The target is a DUF35 domain-containing protein from Actinomycetes.

Target sequence: MPRPADALPADFADIHPDAWTEPFWLATREHRLTIPKCTNCDTFRFPPGPFCHVCRRQEVEQVEISGVGTVYTYTVVRHAVVPALAGSVPYVIAVLEFDDAPGVRMIANIVESDVDAVRVGSRVQLAWDDIDDEVTVPRFRPAAG

Its site centers on a strand running from Tyr72 to Val77, the following loop with Arg78 and His79, and nearby hydrophobic residues such as Ile93 and Val120.

The first baseline is a 94-residue minibinder: GYFIIEFYKRDKDGKNVVIRVWIDDDDVYAELNIDGADKTRKLDKDDDYKTYIQEFKLSDGSTVYVYVNLDKDGNIKSVILIFDDFVFFFFFKQ

Predicted starting complex, target first:
């Protein structure tokens, strides 16, 4: 059966990791979700980048988080521009906030849910998507009660 | 037509805001829904940039701006929604 399309680039080459994002993608291959935290002021930042937006220092600690979070906004996509994606609509793209990485917003697909059941404020948890031997993408599914 | 995308957000007063975008007969439309109350507008075409533009007044007094770009075949290439506290960008994979 065809795999559902996702809103993030499906293969690693379209993402084009750099020195700041590479630790994130390597961790996902081990099913770990990591967020950089500034070693000077403890501010989390995402996407990973070279400067803390609070104190402008560069050094980070990679912090593994649970991936439990909340839908801040979401979009239901009902149209497939390419025929290969026709079986993947409708799908949900959400902006998520995380319990153990305050201030971080991450864009991800919501999976394993009726699209009509997603709400602003919905609780979510990780649902790893192993695209192939080299690429794993964090997806999110409804969290049990 | 039918909706191509539906974007969901909560406004500053806690009301549910939905913006829906679709194409009908070569025109681009958007609908604003706030807690069930609908308003539909056709987006204005900016031929110089191949961009379709509209805005809506929200019930909290703010304005959301809607920008839609089409590709050469008339399919939606991107949707941008600009709220006073949030910017949404979506690019359809070609």
């Amino acid at each position: 059966m065809p795999r559902p399309a996702d809103a993030l680039p499906a293969d690693f080459a379209d993402i084009h990791p750099d020195a700041w994002t590479e630790p994130f993608w390597l961790a996902t291959r081990e099913h770990r979700l990591t967020i950089p935290k500034c070693t000077n002021c403890d501010t989390f930042r995402f996407p990973p980048g070279p400067f803390c937006h609070v104190c402008r220092r560069q050094e980070v600690e990679q912090v593994e988080i649970s991936g439990v979070g909340t839908v801040y906004t979401y979009t239901v996509v009902r149209h497939a521009v390419v025929p290969a994606l026709a079986g993947s609509v409708p799908y949900v793209i959400a902006v998520l906030e995380f319990d153990d990485a305050p201030g971080v917003r991450m864009i991800a697909n919501i999976v394993e849910s009726d699209v009509d059941a997603v709400r602003v404020g919905s609780r979510v948890q990780l649902a790893w998507d192993d695209i192939d031997d080299e690429v794993t993408v964090p997806r999110f599914r409804p969290a049990a009660g | 037509g039918y909706f191509i995308i539906e974007f969901y957000k909560r406004d500053k007063d806690g009301k549910n805001v939905v913006i829906r975008v679709w194409i009908d007969d070569d025109d681009v439309y958007a609908e604003l829904n706030i807690d069930g109350a609908d308003k539909t507008r056709k987006l204005d075409k900016d031929d110089d940039y191949k961009t379709y533009i509209q805005e809506f007044k929200l019930s909290d007094g703010s304005t959301v701006y809607v920008y839609v770009n089409l590709d050469k075949d008339g399919n939606i290439k991107s949707v941008i929604l600009i709220f006073d506290d949030f910017v949404f960008f979506f690019f359809f994979k070609q």

The binder's first strand pairs with the target strand through backbone hydrogen bonds, while phenylalanines in and beside its eighth strand cover the adjoining surface. All structures and outcomes here are computed rather than measured.

## Variant 1

Problem: Binder Glu6 pairs with target Val76's backbone and forms a salt bridge with target Arg78, while binder Ile76 and Lys93 graze target Val81. What do E6P, I76F and K93L do?

Solution: Predicted affinity decreases sharply, and no reliable pose emerges. Proline lacks the amide hydrogen used in strand pairing, making it a likely, though not isolated, cause.

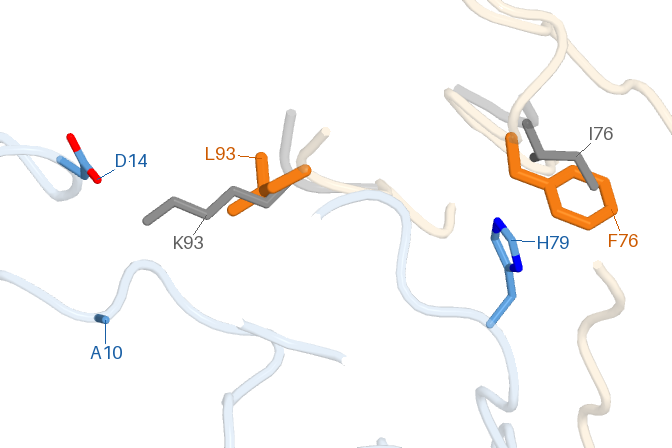
K93L and I76F, laid onto the baseline pose near target Ala10, Asp14 and His79, with old side chains gray, new ones orange and target residues blue. These views use one predicted model apiece and draw its polar contacts as dashes; the text goes by what most predictions agree on, which may be fewer bonds.

## Variant 2

Problem: Binder Phe7 rests on target Thr73, and binder Phe86 on target Tyr72 and Thr73. How do F7A and F86W fare?

Solution: The variant ranks worse, with its placement uncertain. Alanine may leave a gap, or tryptophan may crowd the surface.

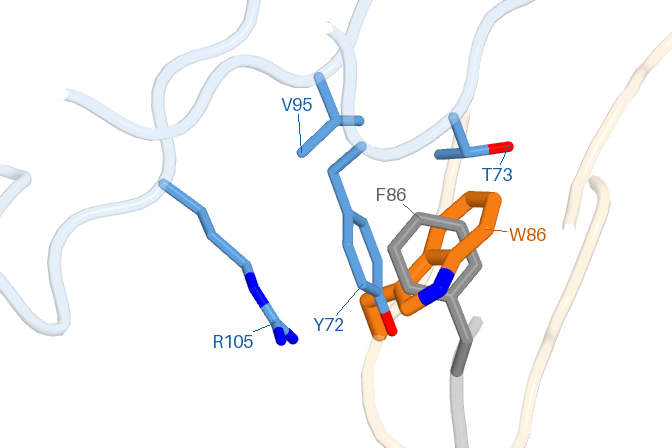
F86W beside target Tyr72, Thr73, Val95 and Arg105.

## Variant 3

Problem: Binder Phe90 lies against target Val77 and Ile93. What happens with F90V alone?

Solution: It comes out behind in the prediction and has no dependable pose. With these neighbors, valine probably fills the hydrophobic patch less well.

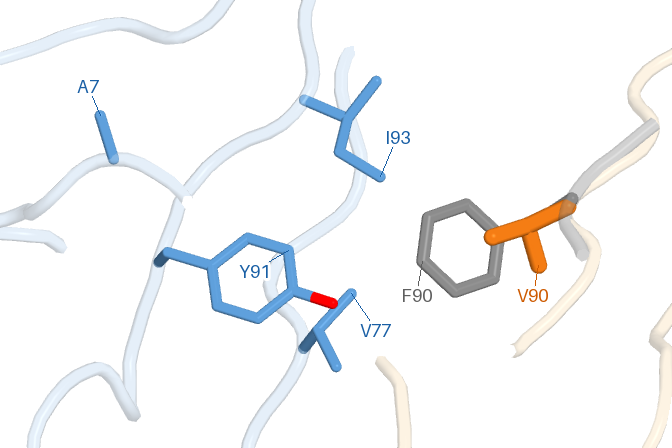
F90V near target Val77, Tyr91 and Ile93.

## Variant 4

Problem: What if E6I alone replaces the binder glutamate that meets target Val76 and Arg78?

Solution: Predicted affinity is far lower, and the complex is unresolved. Isoleucine suits strands and keeps the backbone amide, so losing the salt bridge is the likely cost.

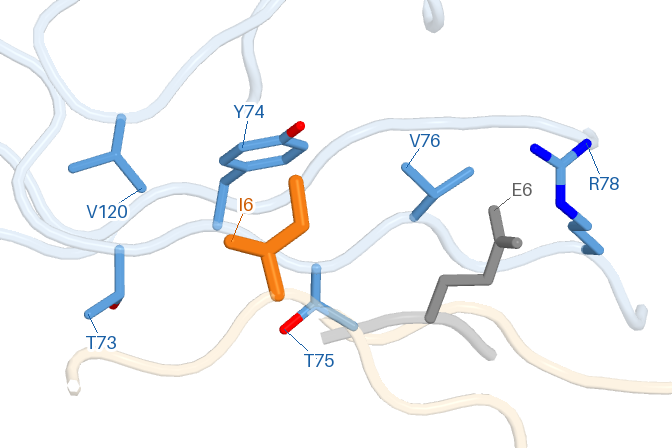
E6I, laid onto the baseline pose near target Val76 and Arg78.

## Variant 5

Problem: Binder Phe7 and Lys9 both touch target Thr73. What follows from F7A with K9F?

Solution: The pair is predicted to diminish binding, and yields no trustworthy pose. A ring at binder position 9 apparently cannot replace the one removed at 7, though either mutation could be responsible.

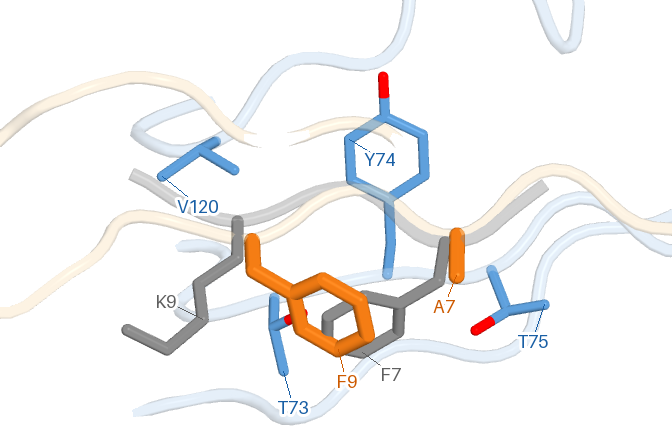
F7A and K9F near target Thr73, Tyr74 and Thr75.

## Variant 6

Problem: Binder Tyr8 pairs with and leans on target Tyr74, binder Asp24 has no lasting contact, and binder Ile76 grazes target Val81. What about Y8H, D24E and I76L?

Solution: Predicted affinity is about unchanged, so the baseline stays. Binder His8 keeps tyrosine's contacts and adds a hydrogen bond to target Tyr74, while binder Glu6 loses its packing against target Arg78. These effects may cancel.

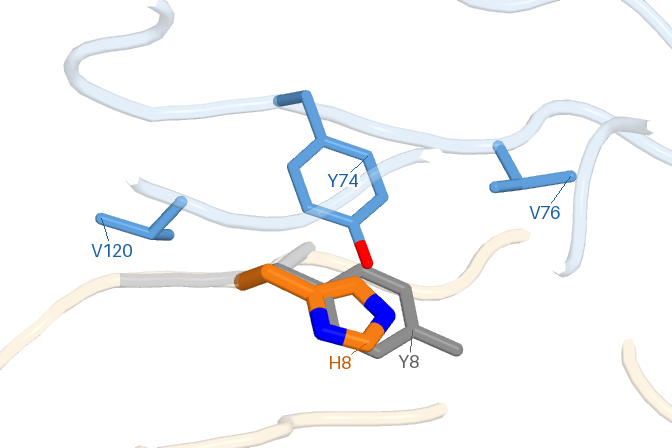
Y8H beside target Tyr74, Val76 and Val120.

## Variant 7

Problem: Binder Glu6, Ile76 and Phe88 respectively bridge to target Arg78, brush target Val81 and cover target Thr75. Where do E6A, I76L and F88L rank?

Solution: They rank far worse, without a credible pose. The missing negative charge is a plausible cause, as with E6I, although F88L may contribute.

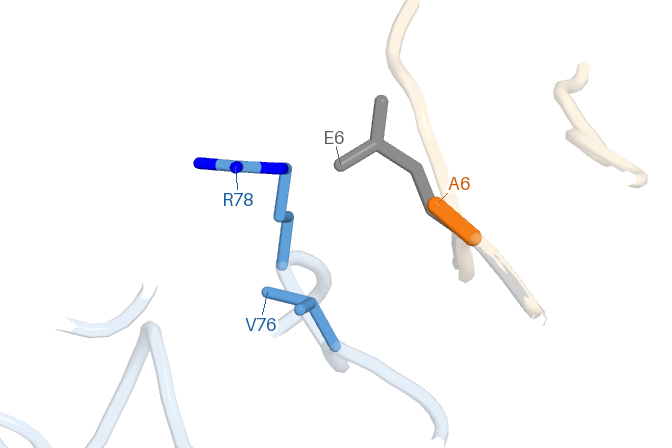
E6A near target Val76 and Arg78.

## Variant 8

Problem: Binder Tyr8 lies along target Tyr74. What does Y8I do by itself?

Solution: It is predicted to diminish binding greatly, leaving the pose in doubt. Since histidine is tolerated here, target Tyr74 seems to prefer a flat ring to a branched aliphatic neighbor.

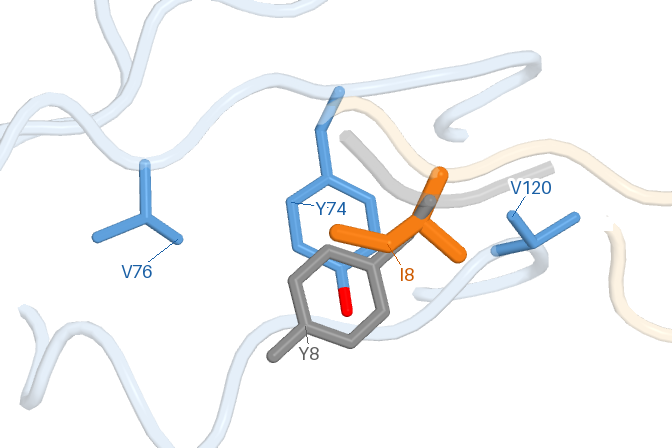
Y8I near target Tyr74, Val76 and Val120.

## Variant 9

Problem: Binder Phe3 skims target Arg78, while binder Tyr8 and Lys9 contact target Tyr74 and Thr73. What comes of F3S, Y8A and K9E?

Solution: The variant comes out far behind in the prediction and cannot be placed reliably. Losing the ring at binder position 8 may be enough, but the mutations' effects cannot be separated.

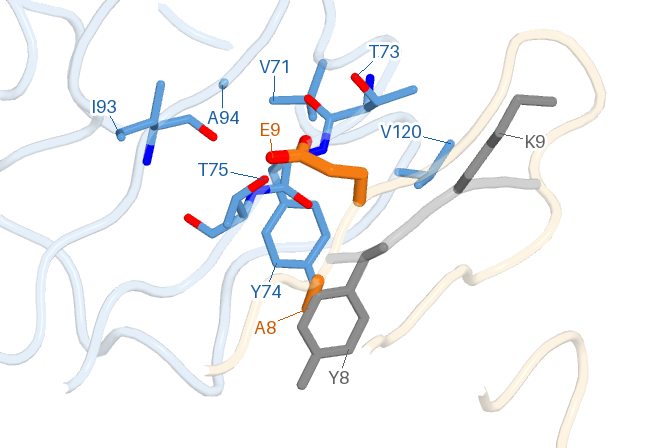
Y8A and K9E, laid onto the baseline pose near target Thr73 and Tyr74.

## Variant 10

Problem: Binder Arg10 hydrogen-bonds to target Val120's backbone, binder Glu6 bridges to target Arg78, and binder Phe90 covers target Val77 and Ile93. How do E6A, R10T and F90T compare?

Solution: Predicted affinity decreases steeply, with no convincing pose. The shorter side chains probably give up both polar and hydrophobic contacts.

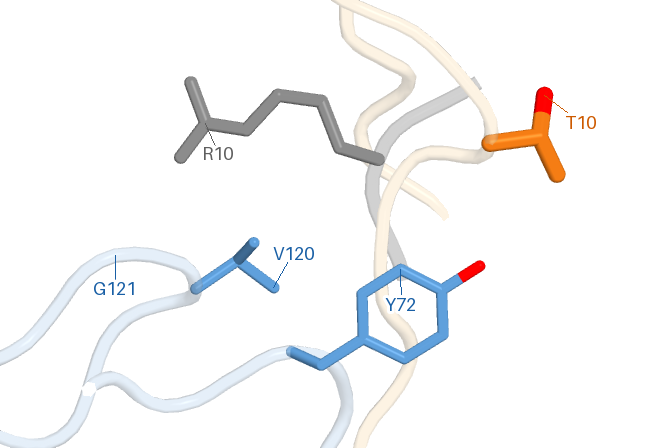
R10T, laid onto the baseline pose near target Tyr72, Val120 and Gly121.

## Variant 11

Problem: Binder Glu6, Lys9 and Phe90 reach target Arg78, Thr73 and Ile93, respectively. What is the effect of E6R, K9Y and F90M?

Solution: This combination ranks much worse, and its pose is unsettled. Repulsion between binder Arg6 and target Arg78 is one likely contributor.

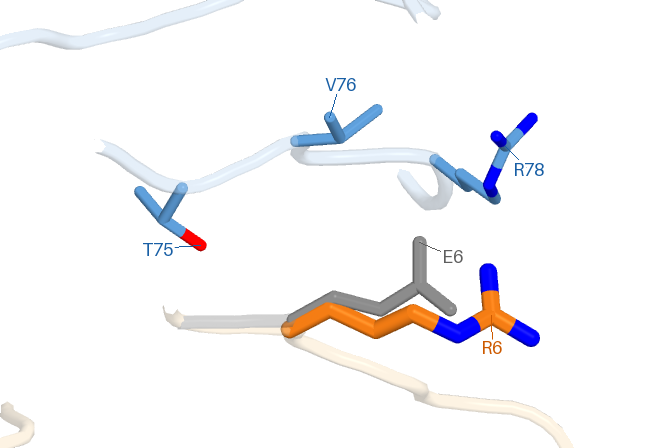
E6R near target Thr75, Val76 and Arg78.

## Variant 12

Problem: Binder Phe7 and Tyr8 sit against target Thr73 and Tyr74. What happens with F7H and Y8H?

Solution: Predicted affinity increases, and both mutations enter the baseline. Binder His7 hydrogen-bonds to target Thr75, and binder His8 to target Tyr74. Packing shifts too: binder Tyr2 and Ile76 gain target His79, while binder Ile5 loses target Val77. Because the earlier variant containing Y8H ranks about level, matching a polar ring at position 7 to threonine's hydroxyl may matter, though F7H is never tested alone.

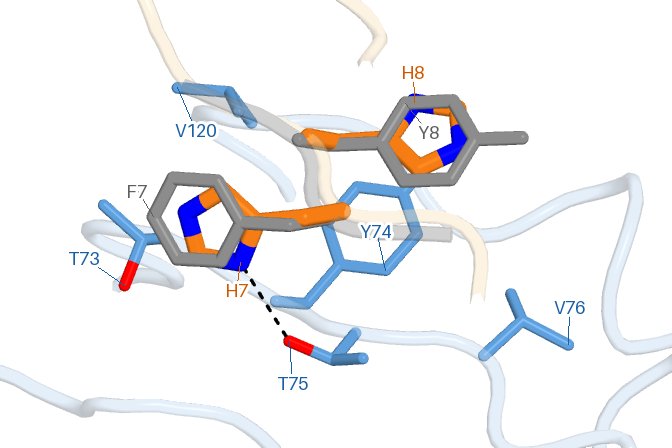
F7H and Y8H beside target Thr73, Tyr74 and Thr75.

## Variant 13

Problem: Binder Phe88 and Phe90 now rest on target Thr73 and Thr75, and binder Tyr67 has no consistent contact. What do Y67K, F88M and F90V bring?

Solution: The variant comes out far ahead in the prediction and becomes the baseline. Binder Met88 reaches target Ile93, while binder Val90 only brushes target Thr75 and Val77. Binder Ile5 and Glu6 gain packing on target Val77 and Val76, and binder His7 bonds to target Tyr74's backbone, though some contacts with the target loop disappear. Slimmer side chains may let the paired strands settle together. F90V alone ranks worse in the starting design, so its effect probably depends on its neighbors.

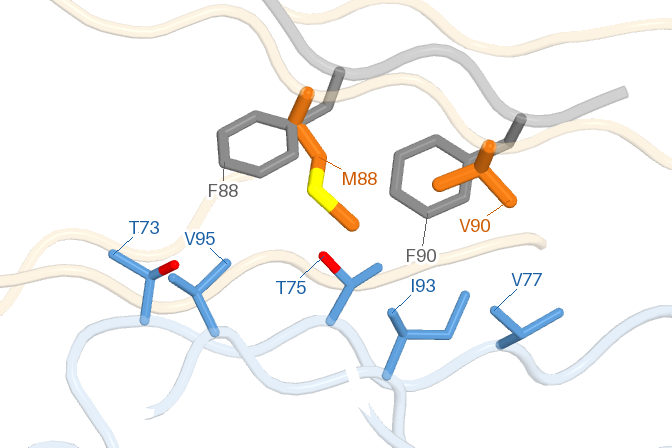
F88M and F90V near target Thr75, Val77 and Ile93.

## Variant 14

Problem: Binder Tyr2 hydrogen-bonds to the backbone of target Arg78, which is also binder Glu6's salt bridge partner. How do Y2R and E6R fare?

Solution: Predicted affinity is much lower, and no clear pose remains. Both mutations put positive charge near target Arg78, presumably replacing attraction with repulsion.

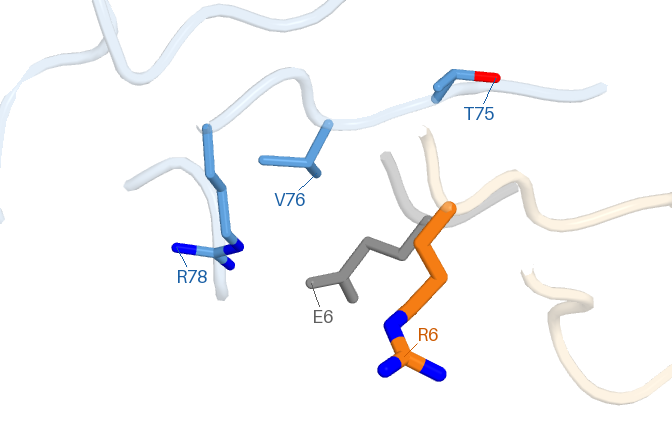
E6R beside target Thr75, Val76 and Arg78.

## Variant 15

Problem: Binder His7 hydrogen-bonds to target Tyr74 and Thr75, binder Phe3 grazes target Arg78, and binder Gln94 skims target Val81 and Val82. What follows from F3L, H7F and Q94F?

Solution: The variant ranks far worse. Binder Phe7 trades those hydrogen bonds for packing on target Thr73, binder Leu3 leans on target Arg78, and binder Phe94 finds no stable partner. The lost bonds are a plausible reason, although H7F is not isolated.

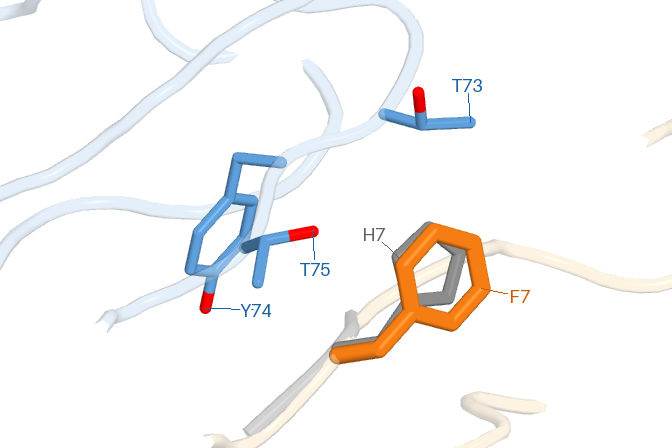
H7F near target Thr73, Tyr74 and Thr75.

## Variant 16

Problem: Binder Lys93, in the terminal loop, now lies against target Phe12 and Leu85. What does K93P do?

Solution: It is predicted to boost binding and is kept. Binder Pro93 touches the same residues, while binder Ile4 and Phe92 lose contact with target His79. The contacts do not explain the gain, though a rigid, uncharged residue may suit this hydrophobic patch.

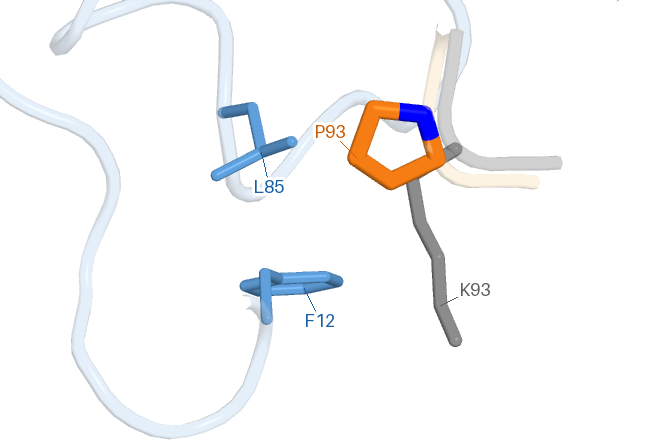
K93P beside target Phe12 and Leu85.

## What the predictions favor

The best design carries F7H, Y8H, Y67K, F88M, F90V and K93P. It ranks far better than the start, with a confidently predicted interface.

Final sequence: GYFIIEHHKRDKDGKNVVIRVWIDDDDVYAELNIDGADKTRKLDKDDDYKTYIQEFKLSDGSTVYVKVNLDKDGNIKSVILIFDDFVMFVFFPQ

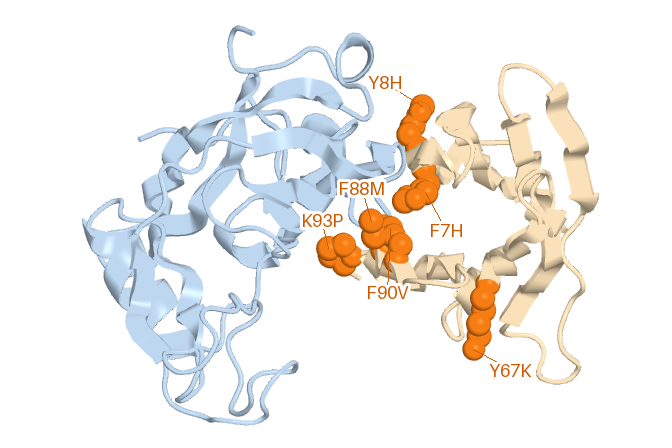
The final complex, with the target pale blue, the binder pale orange and side chains that differ from the start as orange spheres.

The predictions favor a binder strand whose positions 4, 6 and 8 pair with the backbones of target Arg78, Val76 and Tyr74. Along it, they favor glutamate at 6 for target Arg78, histidine at 7 for target Thr75, and a flat ring at 8 for target Tyr74. Binder Ile5, Lys9 and Arg10 add contacts, though none is tested alone.

Beside that strand, the favored binder combines methionine at 88 and valine at 90 near target Ile93, keeps Phe92 on target Val77, and sets proline at 93 against target Phe12 and Leu85. The predictions argue against removing or reversing the charge at binder position 6, dropping the ring at 8, or shrinking position 90 alone in the starting design.